Side-chain swaps in a minibinder against a host specificity protein

The surface that the binder covered on its target, a host specificity protein, was a largely hydrophobic patch of helices and loops, with several tyrosines, a glutamate and some exposed backbone. All structures and outcomes described here were computed rather than measured, and real binding may differ.

Target sequence: MTENNEKVFTPTPNLSREQLIEKLQRGENLTDEEVNILKYYNDAEERKQLDRIIPGVNDVFSKHYNLKEYGLEFDIKIKAPNIIENGKIQARREAYLEGMGMAVSNFIFQSYQMLATIRVCGVEVPEVLADDEKIYNLYVLGVIAKDYGEWLNSFRY

Starting binder, 69 residues: MKLSFEEAKKIAYEIAKEKAKENGNEDLFYPLYFETIEYFLINGMITQKDFMKLLKEALKEEEEALAAR

The binder's second helix placed Glu38, Leu41 and Ile42 around the target's Ile108. Its third helix laid Gln48, Phe51, Met52 and Lys56 along the target from Tyr96 to Val104. Each step began from the best design so far.

The first step paired Asn43Arg with Gly44His, and predicted affinity went down. The binder's Asn43 had only grazed the target's Tyr136 and Tyr139, and arginine merely brushed Tyr139. In the adjoining binder loop, histidine rested against Tyr136 but lost the backbone hydrogen bond that Gly44 had made with it. Glycine may permit a backbone shape that this bond needs, although the two swaps were not separated.

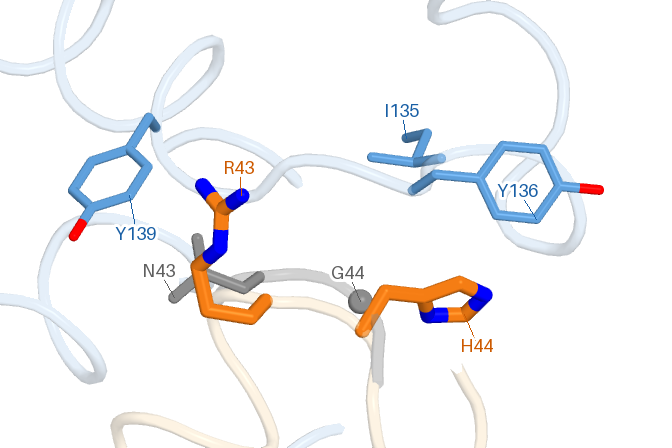
Gly44His and Asn43Arg, with old side chains in gray, new ones in orange, and the target's Ile135, Tyr136 and Tyr139 in blue. Throughout, dashed lines are the polar contacts of just the one model drawn; the discussion ignores those that don't recur across predictions.

When the binder took on Leu55Ser, the result was a large loss of predicted binding. Leu55, in the third helix, had only skimmed the target's Ala103 and Val104, yet with serine the binder could not be placed reliably. Such light contacts did not explain the loss; leucine may have supported the binder's own fold.

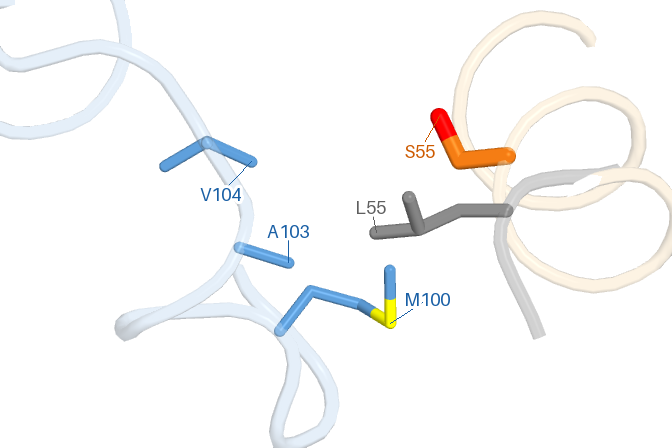
Leu55Ser beside the target's Met100, Ala103 and Val104.

For Met52Ala, the predicted binding outlook was negative. Methionine had reached from the third helix across the target's Leu97, Glu98 and Met100, whereas alanine met only Glu98. The binder's Leu55 and Lys56 settled against Met100, and Lys56 stopped packing against Glu98. That rearrangement apparently could not replace the long side chain.

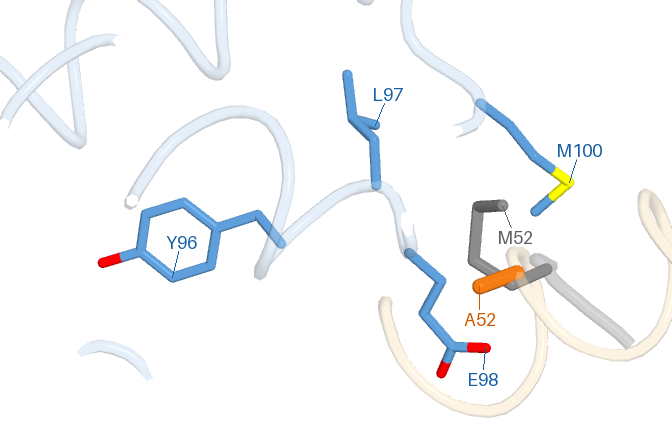
Met52Ala with the target's Tyr96, Leu97, Glu98 and Met100.

With Ile42Ser in the binder, modelled binding went up. Isoleucine had touched the target's Phe107, Ile108, Leu138 and Tyr139. Serine kept only the Tyr139 contact and the backbone hydrogen bond to Leu138, but the neighbouring binder residue Asn43 gained a hydrogen bond to Tyr139. A smaller side chain may have let this end of the second helix sit more comfortably. The swap was carried forward.

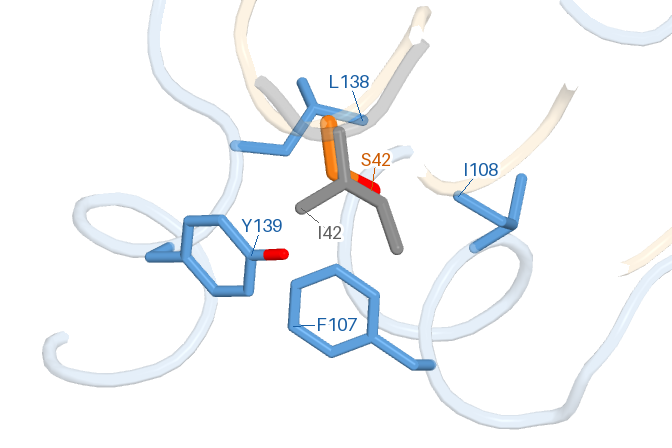
Ile42Ser among the target's Phe107, Ile108, Leu138 and Tyr139.

The short version for Lys56Gln was weaker predicted binding. At this third-helix position, both side chains lay against the target's Met100, but lysine's salt bridge with the target's Glu98 became a hydrogen bond from a neutral amide. The positive charge probably mattered.

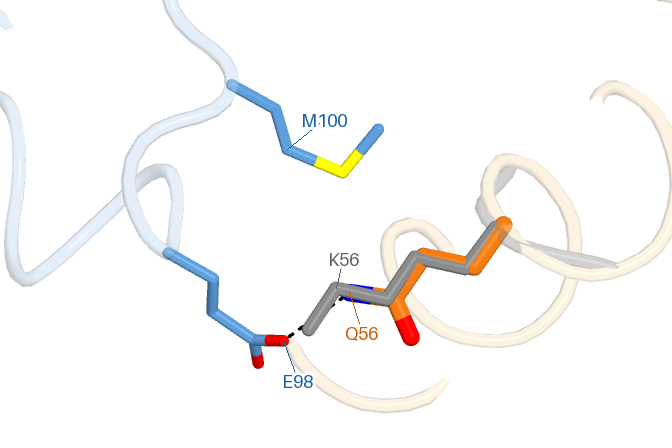
Lys56Gln next to the target's Glu98 and Met100.

The Leu41Ala variant was dropped, with far worse computed binding. Leucine had been nestled against the target's Ile108, Tyr112 and Leu138, and alanine gave no dependable model of the complex. A methyl group was presumably too small to fill that hydrophobic site.

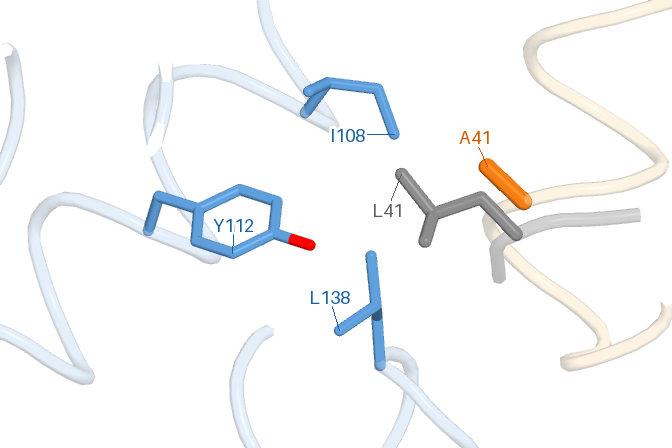
Leu41Ala facing the target's Ile108, Tyr112 and Leu138.

The next step combined Leu41Phe and Gln48Leu, and predicted affinity fell sharply. The binder's Gln48 had hydrogen-bonded to the backbone of the target's Tyr96 and leaned on both that residue and Tyr112, which Leu41 also touched. The variant's position on the target was uncertain, and neither swap could be blamed alone.

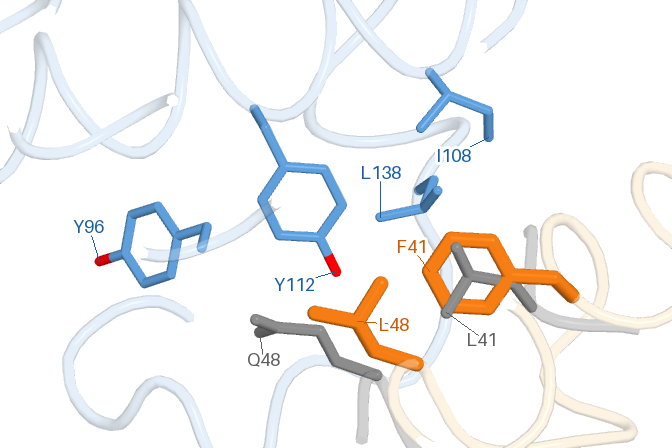
Leu41Phe and Gln48Leu with the target's Tyr96, Ile108, Tyr112 and Leu138.

Giving the binder Leu41Phe together with Gly44Glu resulted in a large loss of expected binding, again without a trustworthy bound arrangement. A rigid ring may have crowded the site that leucine filled, or replacing glycine may have disturbed the backbone bond to the target's Tyr136. Phenylalanine had now appeared in two poor variants, though never by itself.

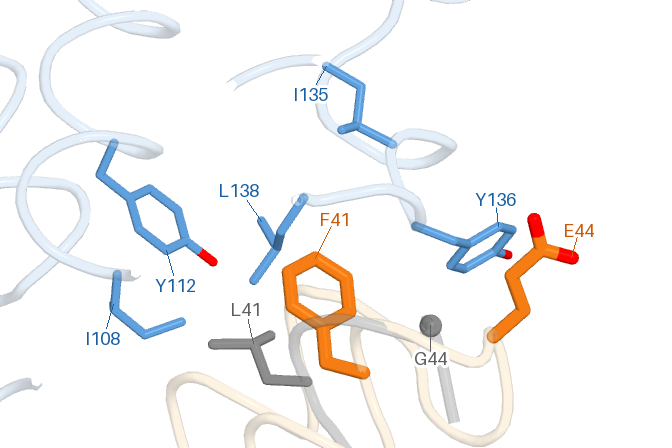
Leu41Phe and Gly44Glu with the target's Ile108, Tyr112, Ile135, Tyr136 and Leu138.

For Ser42Val, the modelled outlook was strongly negative. Valine preserved the backbone bond to the target's Leu138 but lay against Phe107 instead of Tyr139, and the binder's Asn43 lost its hydrogen bond to Tyr139. That bond had also been absent with isoleucine, suggesting that a nonpolar side chain branched near the backbone interfered with it.

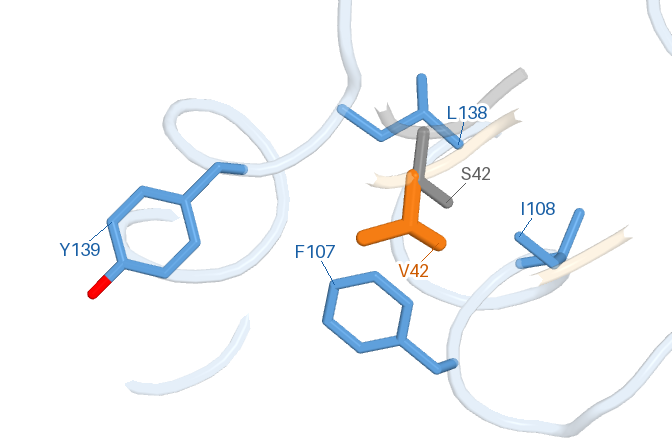
Ser42Val among the target's Phe107, Ile108, Leu138 and Tyr139.

Once Gln48His was made, predicted binding rose. Histidine retained glutamine's hydrogen bond to the backbone of the target's Tyr96 and its packing against Tyr96 and Tyr112, while adding a hydrogen bond to Tyr112. Elsewhere, the binder's Asn43 and Leu55 gained packing against the target's Tyr139 and Met100 respectively, and its Leu41 lost touch with Ile108. The ring may have fitted the two tyrosines better than the amide had. His48 joined Ser42 in the best design so far.

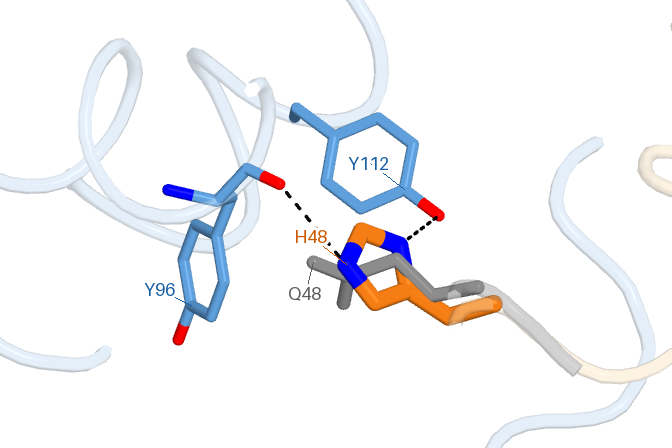
Gln48His beside the target's Tyr96 and Tyr112.

The short version for Tyr13Phe with Phe34Arg was essentially no predicted change. Position 13, in the binder's first helix, made no lasting target contact with either side chain. In the second helix, Phe34 had made none either, and arginine only brushed the target's Ala103. Neither swap was kept.

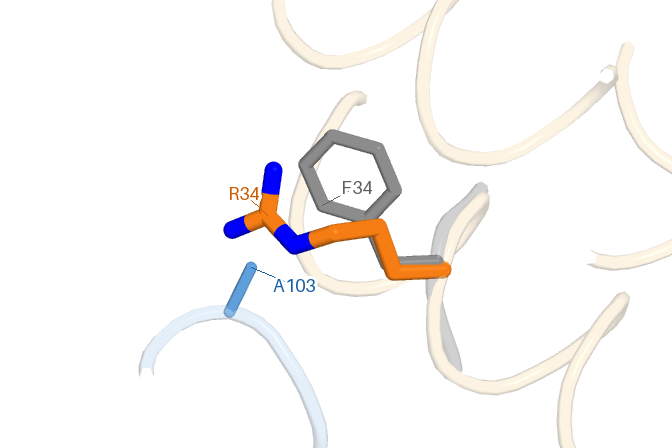
Phe34Arg near the target's Ala103.

The Glu38Gln variant was set aside, as it was predicted to bind far worse. Glutamine still hydrogen-bonded to the backbone and side chain of the target's Ser105 and still touched Ile108. However, packing against Ser105 disappeared, as did the hydrogen bond and packing between the binder's Asn43 and the target's Tyr139. A charged carboxylate may have held Ser105 more firmly and steadied the whole helix.

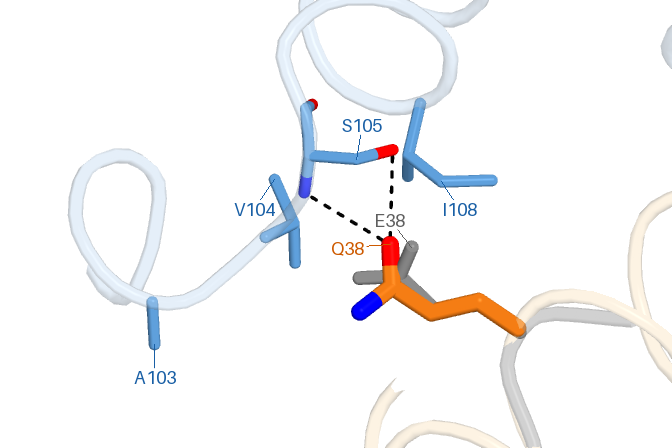
Glu38Gln with the target's Ala103, Val104, Ser105 and Ile108.

The following step was Lys56Met, and computed affinity declined. Methionine maintained contact with the target's Met100 but could form no salt bridge with Glu98. Both a polar and a nonpolar neutral replacement had now fallen short, strengthening the case for a positive charge.

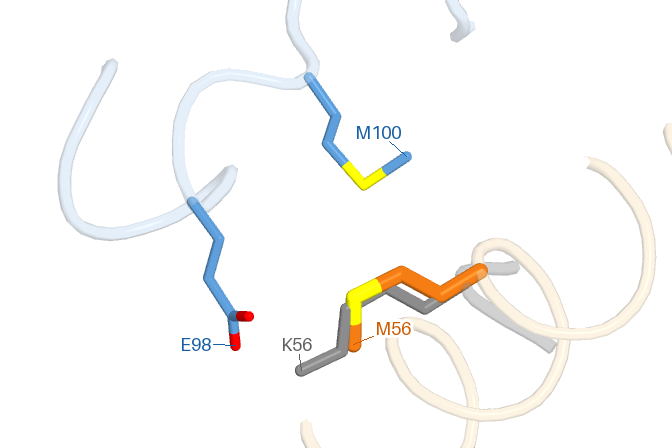
Lys56Met next to the target's Glu98 and Met100.

When the binder took on His48Val, the result was a steep loss of modelled binding. Valine touched the target's Tyr112 but lost both hydrogen bonds and the packing against Tyr96. The binder's Glu38 also gave up its packing and backbone bond with the target's Ser105, and its Leu41 came away from Tyr112. Valine was probably too short to span the tyrosines, and it is also less suited to a helix.

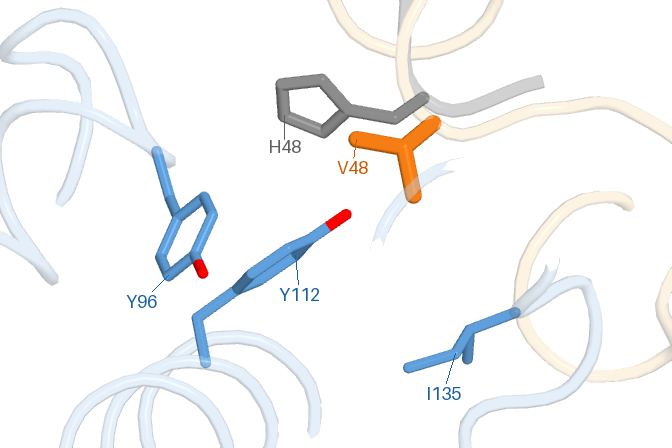
His48Val with the target's Tyr96, Tyr112 and Ile135.

For Lys19Glu with Phe34Arg, the predicted outlook was neutral. Binder position 19, in the first helix, had no consistent target contact with either charge, and Arg34 again only skimmed the target's Ala103. The binder's Asn43 lost its packing against the target's Tyr139 at no evident cost. The pair was not carried forward.

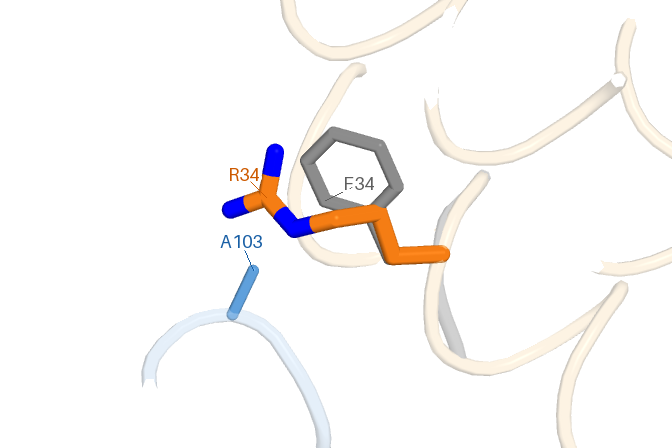
Phe34Arg beside the target's Ala103.

With Leu41Tyr and Leu55Asp in place, expected binding dropped a long way. The binder's Leu41 had rested on the target's Tyr112 and Leu138, and its Leu55 on Met100, but the variant had no clear placement. Either a bulky ring or a charge in nonpolar surroundings could have been responsible.

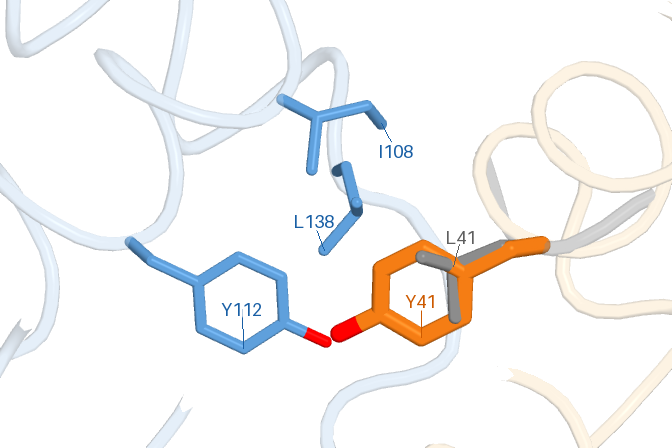
Leu41Tyr, laid onto the earlier design's pose, with the target's Ile108, Tyr112 and Leu138.

The short version for Tyr13Phe with His48Leu was better predicted binding, and both swaps were kept. Leucine lost histidine's hydrogen bonds but still lay against the target's Tyr96 and Tyr112. The binder's Leu41 traded Tyr112 for Ile108 and its Ser42 gained packing against Leu138, while its Asn43 and Leu55 lost packing against Tyr139 and Met100. Phe13 had no steady contact with the target, so Leu48 seemed the likelier cause, although it was never tested alone. Reaching both tyrosines may have mattered more than hydrogen-bonding to them. The result also pointed to Leu41Phe as the probable trouble in its earlier pairing with Gln48Leu.

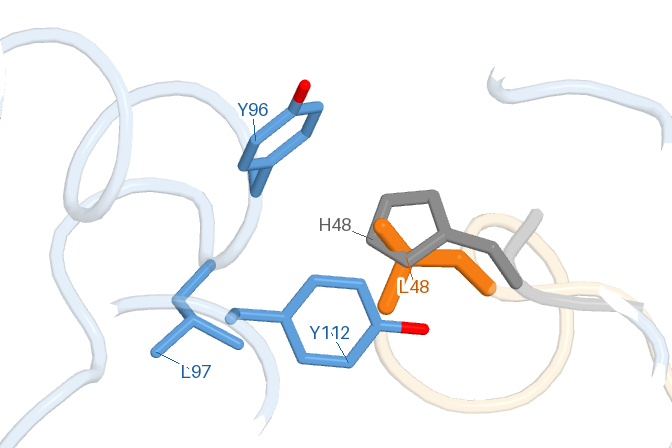
His48Leu with the target's Tyr96, Leu97 and Tyr112.

The best design overall differed from the start by Tyr13Phe, Ile42Ser and Gln48Leu. Its predicted binding was far better than the starting binder's, and its interface was modelled with confidence.

Final binder: MKLSFEEAKKIAFEIAKEKAKENGNEDLFYPLYFETIEYFLSNGMITLKDFMKLLKEALKEEEEALAAR

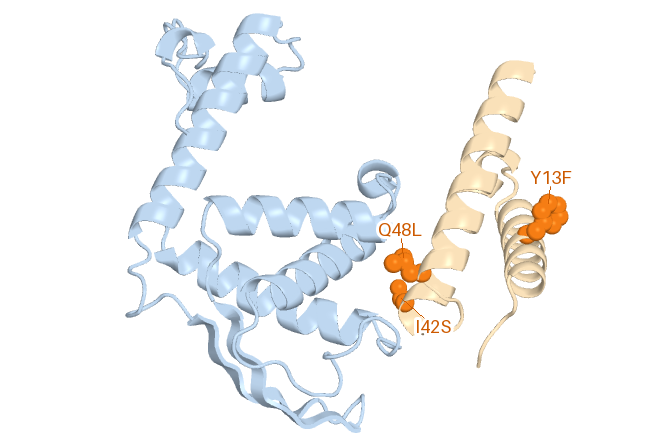
The whole final complex, with the target in pale blue, the binder in pale orange, and side chains that differ from the start as orange spheres.

On the binder's second helix, the predictions favored glutamate at 38 for the target's Ser105, and leucine at 41 for Ile108 and Leu138. They preferred a small serine at 42, bonded through its backbone to Leu138, with Asn43 bonding to the target's Tyr139 and the loop's Gly44 to the backbone of Tyr136. On the third helix, they favored a side chain at 48 long enough to meet the target's Tyr96 and Tyr112, such as leucine or histidine, along with methionine at 52, leucine at 55, and a positive lysine at 56 opposite the target's Glu98. The binder's Phe51 covered the target's Val104 but was never varied.

The predictions argued against neutralizing binder positions 38 or 56, shrinking 41, 52 or 55, and placing valine at 42 or 48. Aromatic rings at 41 and replacements for Gly44 also looked unfavorable, though only paired swaps tested them.